Researcher: The target is a bacterial 2-C-methyl-D-erythritol 2,4-cyclodiphosphate synthase: MKDIRTGLGYDLHRLEAGRPFILGGIHIPADFGPVGYSDGDALIHAICDAMIGALSLGDIGQHFPDTDPEFKGINSMILLEKTMNLVRKHGYSINNIDSTVILESPRISPYMDPIKESLAGVLGIPADRISVKATTNERVDATGEGRAIAVYTSILLIK

The starting binder is a nanobody: QVQLQESGGGLEQPGGSLRLSCATSGVIFSLYDMGWYRQAPGKQRELVATFLTTGSTAYADFVEGRFTISRDNAKNTVYLQMNGLRPEDTAVYYCHASNIPRYIEDLQDYWGQGTQVTVSS

Where do they meet?

Modeller: Every structure and outcome here is a computed prediction, with nothing measured experimentally. Numbering runs sequentially along each chain, without an antibody scheme.

The binder's CDR3 loop lies across target P20, I22, I26 and H27, and its backbone forms hydrogen bonds with target G73 and N75. CDR2 meets target I26 and the helical residues P114 and E117, while the framework covers target P29, P110 and Y111.

Researcher: What does I100L do in CDR3?

Modeller: Binder I100 rests against target I26 and H27. The mutant scores above the starting design and becomes the running best. Leucine leans on target I22 instead. It is similarly hydrophobic but branches farther from the backbone, which may suit the loop as it sits at this stage.

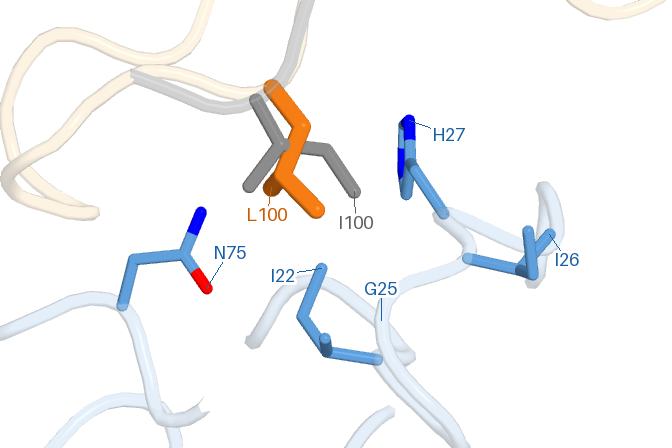
I100L beside target I22, I26 and H27, with the old side chain gray, the new one orange and target residues blue. Here and below, any dashes link polar atoms that lie close in one sampled model; only those that persist from model to model count as bonds in the text.

Researcher: And Y103D, farther along that loop?

Modeller: Binder Y103 lies against target G73 and I74 and hydrogen-bonds to the backbone of target E70. This one scores below the running best, so tyrosine stays. Aspartate only grazes target K72 and G73, and a salt bridge between binder D61 and target R107 disappears. A short, charged side chain probably cannot cover the surface that the ring does.

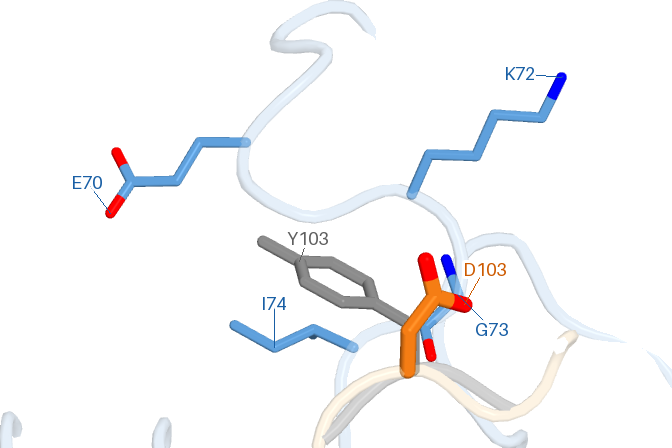
Y103D with target E70, K72, G73 and I74.

Researcher: What about Y59V in CDR2?

Modeller: Binder Y59 just brushes target P110. Valine scores below the running best and is dropped. It makes no lasting contact, and binder S56, D61 and L100 lose their contacts with target P114, R107 and I22, respectively. That suggests an indirect effect on how the nanobody sits.

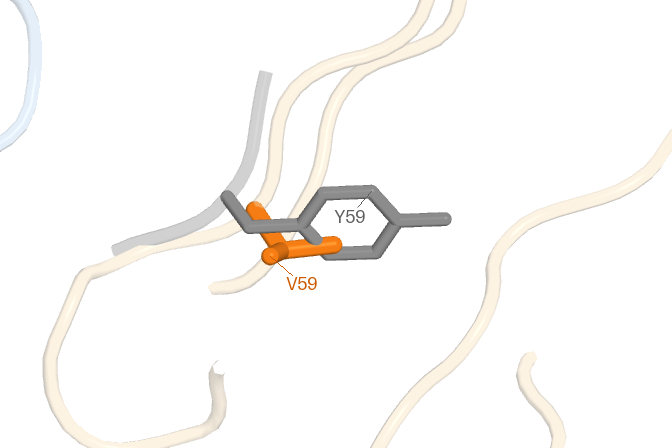
Y59V, with the old binder laid onto the new pose and no target residue near enough to draw.

Researcher: How does S56N fare, also in CDR2?

Modeller: In the running best, binder S56 sits against target P114. The mutant scores below that design, and serine is retained. Asparagine contacts target E117 instead, so its larger, polar amide may fit poorly beside the proline ring.

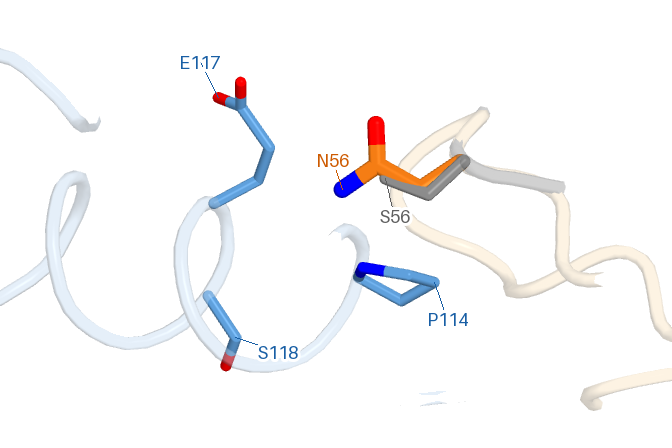
S56N near target P114, E117 and S118.

Researcher: What happens with L52Y?

Modeller: Binder L52, in CDR2, spans target I26 and P114. Tyrosine scores above the running best and is carried forward. It keeps those partners, while binder A58 gains contact with target Y111 and binder Y37 loses its hydrogen bond to that residue. A broad ring plausibly fills this hydrophobic space more fully.

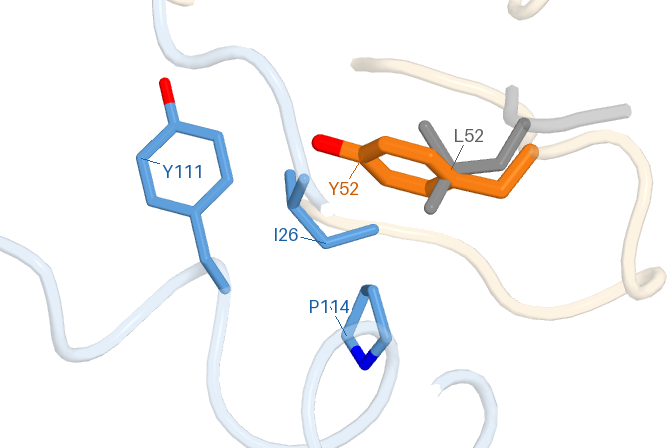
L52Y among target I26, Y111 and P114.

Researcher: And Y59N?

Modeller: Binder Y59 still has only a glancing contact with target P110. The mutant scores about level with the running best, which keeps its tyrosine. Asparagine skims the same proline. A ring therefore seems unnecessary here, and valine's trouble may come from branching next to the backbone.

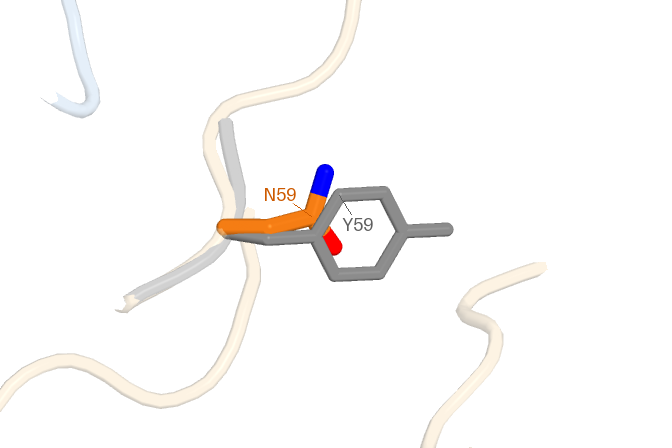
Y59N, with no target residue close enough to show.

Researcher: Back in CDR3, what does I104H do?

Modeller: Binder I104 nestles among target P20, I22, D39 and G73, with a backbone-to-backbone hydrogen bond to that glycine. Histidine scores far below the running best and is discarded. No reliable pose emerges, so its contacts cannot be described. A flat, polar ring may be a poor match for the space isoleucine fills.

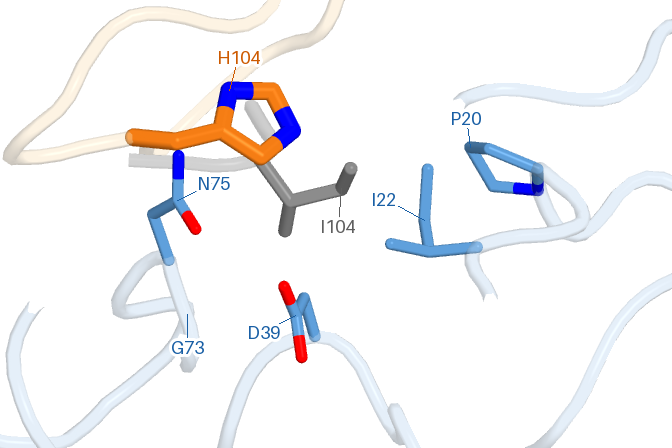
I104H laid onto the earlier design's pose, with target P20, I22, D39, G73 and N75.

Researcher: What comes of A58S in CDR2?

Modeller: The methyl of binder A58 meets target P110 and Y111. This mutant scores far below the running best, so alanine remains. Serine still touches target P110 and hydrogen-bonds to its backbone, but no longer rests on target Y111. The new bond probably fails to repay the cost of taking a hydroxyl out of water.

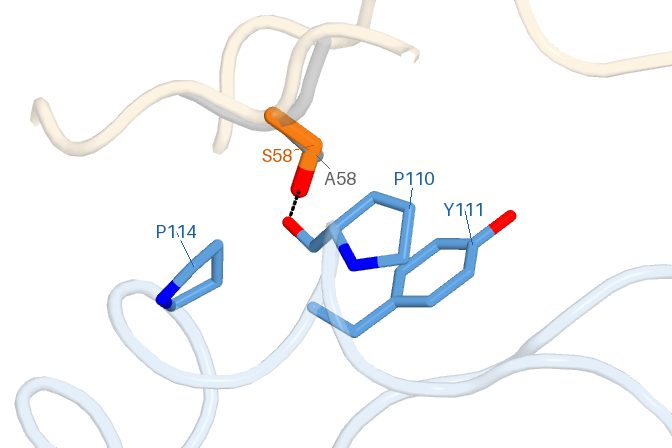
A58S beside target P110, Y111 and P114.

Researcher: What about P101N, Y103W and D109Y together in CDR3?

Modeller: The backbone of binder P101 hydrogen-bonds to target N75, and binder D109 touches target H27. Binder Y103 covers target G73 and I74 and bonds to the backbone of target E70. Together the mutations score far below the running best, and none is kept. The new residues preserve these contacts except the bond to target E70. Losing proline's rigidity or adding bulk could also matter, but no single mutation can be blamed.

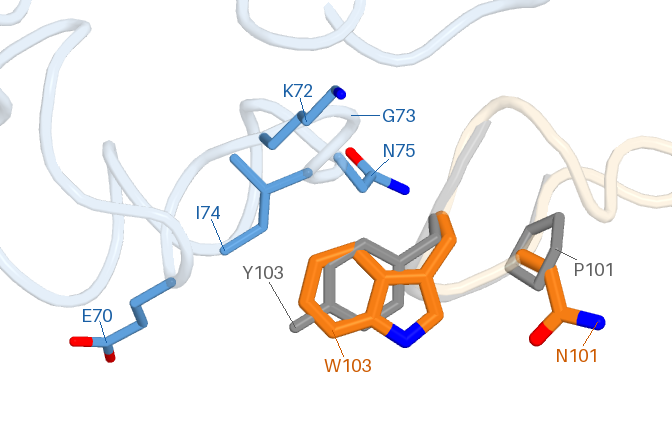
Y103W and P101N with target E70, G73, I74 and N75.

Researcher: And the combination of Y52F, S56A and L107F?

Modeller: In CDR2, binder Y52 contacts target I26 and P114, and binder S56 contacts target P114 and E117. In CDR3, binder L107 lies on target P20 and H27. The combination scores above the running best and replaces it. Each position keeps its partners, and binder F52 adds target Y111, although binder S98 loses its hydrogen bond to target H27. Shedding hydroxyls beside a largely nonpolar patch may help, as may the new ring at binder position 107, but their contributions cannot be separated.

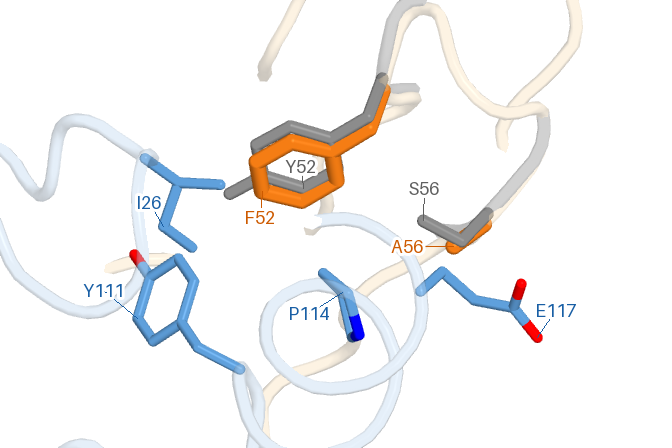
Y52F and S56A with target I26, Y111, P114 and E117.

Researcher: What does S98A do, then?

Modeller: Binder S98, in CDR3, now hardly reaches target H27. Alanine scores on a par with the running best and is not adopted. Its contact with that histidine is just as faint, suggesting that the hydroxyl contributes little in this design.

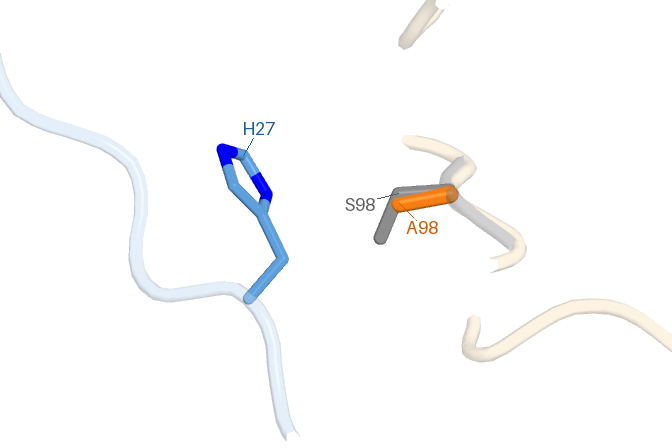
S98A next to target H27.

Researcher: How about L100D?

Modeller: Binder L100 by now lies against target I22, G25, I26 and H27. With aspartate the design scores far below the running best, so leucine stays. Aspartate trades that packing for a hydrogen bond to target N75. Binder A56, A58 and H96 also lose contact with target E117, P110 and P29, respectively. A charge facing this hydrophobic patch probably unsettles the wider interface.

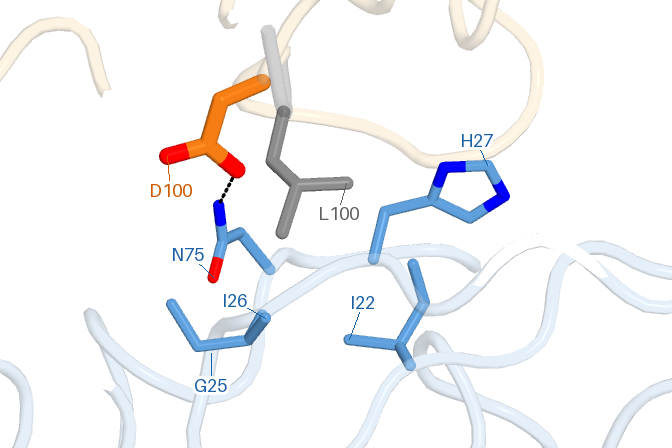
L100D with target I22, G25, I26, H27 and N75.

Researcher: And L100I, restoring the starting residue?

Modeller: It replaces the same leucine on target I22, G25, I26 and H27. The mutant scores about even with the running best, which is unchanged. Isoleucine keeps those partners except the glycine, and its backbone bonds to target N75. Binder S98 also regains its packing and hydrogen bond with target H27. These changes may offset one another, and leucine's earlier advantage appears to depend on the surrounding sequence.

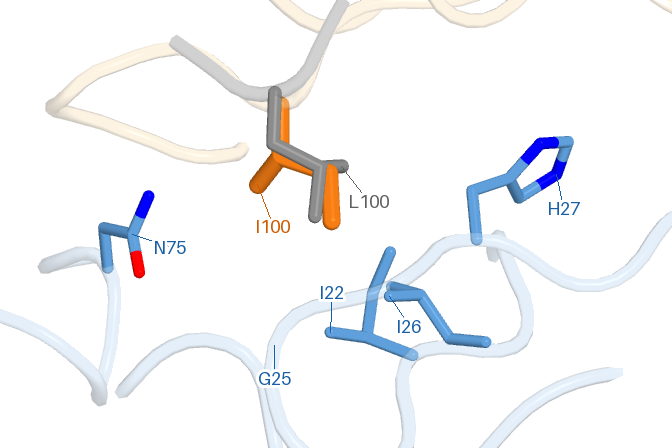
L100I alongside target I22, G25, I26, H27 and N75.

Researcher: What happens with I104L?

Modeller: Binder I104 still sits among target P20, I22, D39 and G73. Leucine scores roughly level with the running best and is not taken forward. It loses target I22 but holds the rest, including the backbone bond to target G73. Set beside histidine, this suggests that aliphatic character matters more here than exact branching.

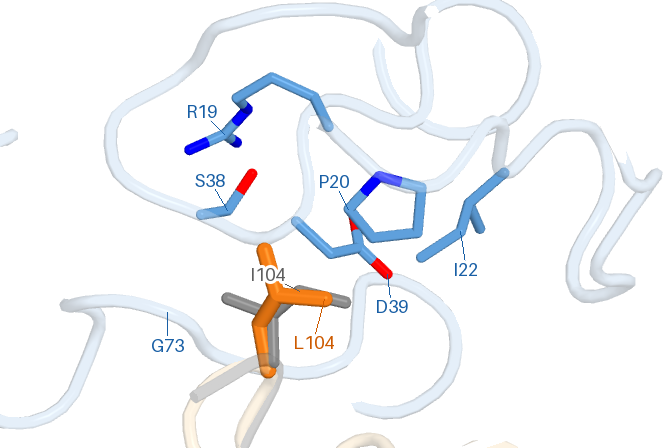
I104L among target P20, I22, D39 and G73.

Researcher: How does F107Y compare?

Modeller: The ring of binder F107 rests on target P20 and H27. Tyrosine scores far below the running best and is rejected. It retains only a faint touch on target H27, while binder L47 and A58 come off target P110 and binder H96 comes off target P29. The added hydroxyl may lack room or a bonding partner, shifting the whole nanobody.

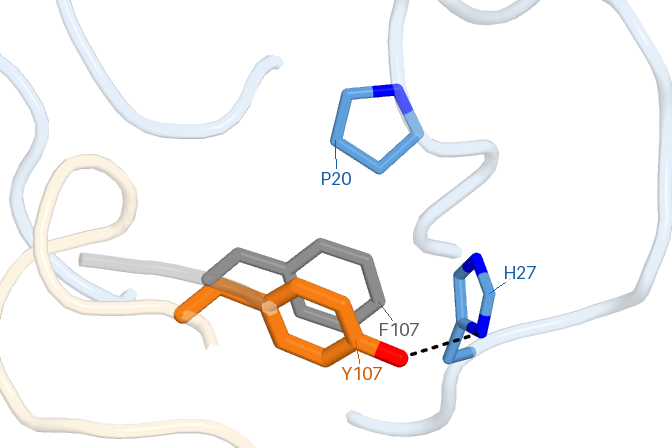
F107Y beside target P20 and H27.

Researcher: And E105S, in the same loop?

Modeller: Binder E105 has no consistent partner on the target. The mutant scores much the same as the running best, so glutamate remains. Serine finds no partner either, which probably explains why removing the charge matters so little.

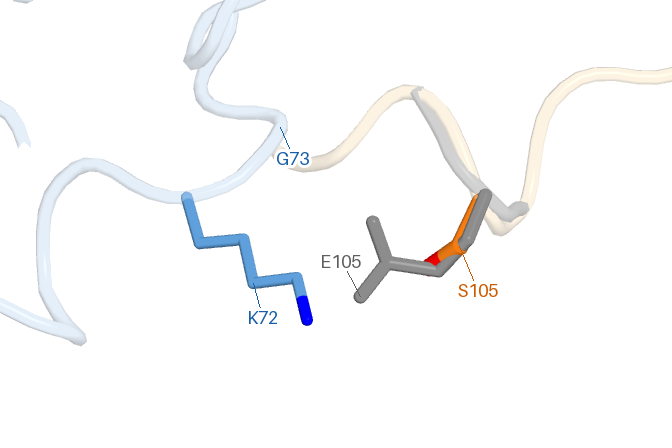
E105S with target K72 and G73.

Researcher: What does A58V do?

Modeller: Binder A58 is still seated on target P110 and Y111. Valine scores far below the running best and is set aside. It touches target P110 and P114, leaving target Y111, and binder A56 loses target E117. Since both polar serine and nonpolar valine do badly, limited room is the likeliest shared cause.

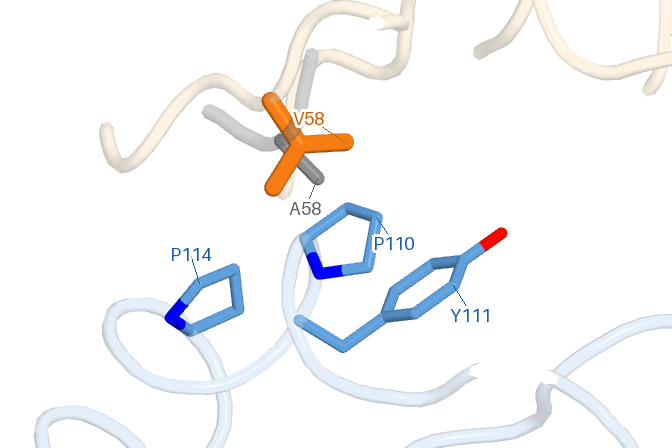
A58V near target P110, Y111 and P114.

Researcher: What about F52L?

Modeller: Binder F52 bridges target I26, Y111 and P114. Returning to leucine scores far below the running best, so phenylalanine stays. Leucine moves to target E117 and S118. Binder A58 exchanges target P110 and Y111 for P114, binder A56 loses target P114, and binder L100 gains a backbone bond to target N75. Together with L52Y, this suggests that an aromatic ring holds CDR2 in place on the helix.

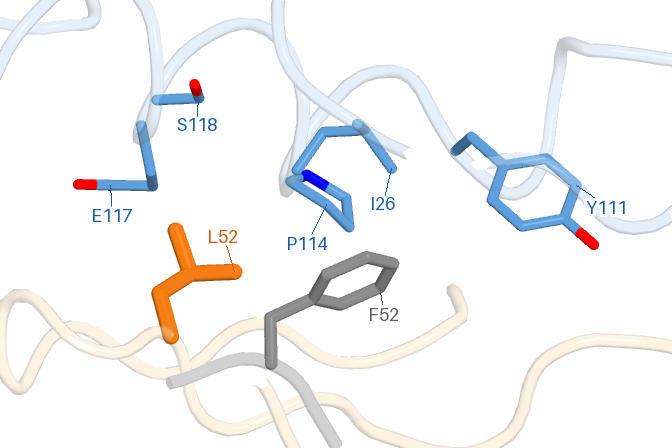
F52L with target I26, Y111, P114, E117 and S118.

Researcher: Which design is best overall?

Modeller: The one carrying L52F, S56A, I100L and L107F, which scores far above the start and has a confidently predicted interface: QVQLQESGGGLEQPGGSLRLSCATSGVIFSLYDMGWYRQAPGKQRELVATFFTTGATAYADFVEGRFTISRDNAKNTVYLQMNGLRPEDTAVYYCHASNLPRYIEDFQDYWGQGTQVTVSS

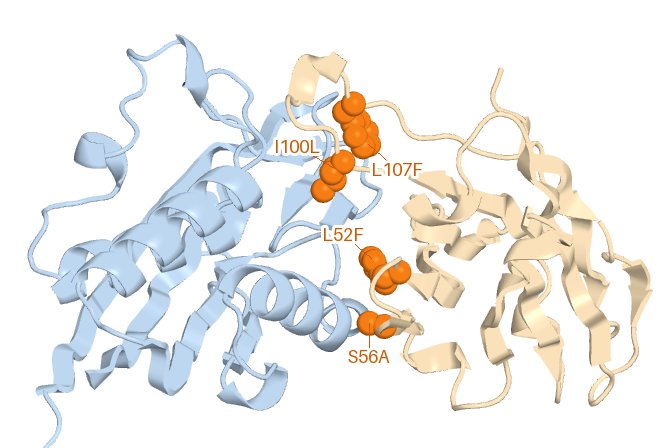
The final complex, with the target pale blue, the binder pale orange and side chains that differ from the start as orange spheres.

Researcher: So what does this target want from a binder?

Modeller: The predictions favor closely fitted, nonpolar side chains. Against target P110, Y111 and P114, that means an aromatic ring at binder position 52 and alanine at 58, with a small residue at 56.

Across target P20, I22, I26 and H27, they favor leucine or isoleucine at binder positions 100 and 104, and phenylalanine over tyrosine at 107. They also favor keeping binder Y103 over target G73 and I74. The best design retains the CDR3 backbone bonds to target G73 and N75, the framework packing around target P29 and Y111, and the salt bridge from binder D61 to target R107.

Binder positions 98 and 105 look more forgiving, and 59 accepts asparagine though not valine. The changes to avoid in the binder are aspartate at 100 or 103, histidine at 104, asparagine at 56 and extra bulk at 58. As A58S and L100D suggest, a new hydrogen bond is not expected to strengthen binding here when it comes at the cost of hydrophobic packing.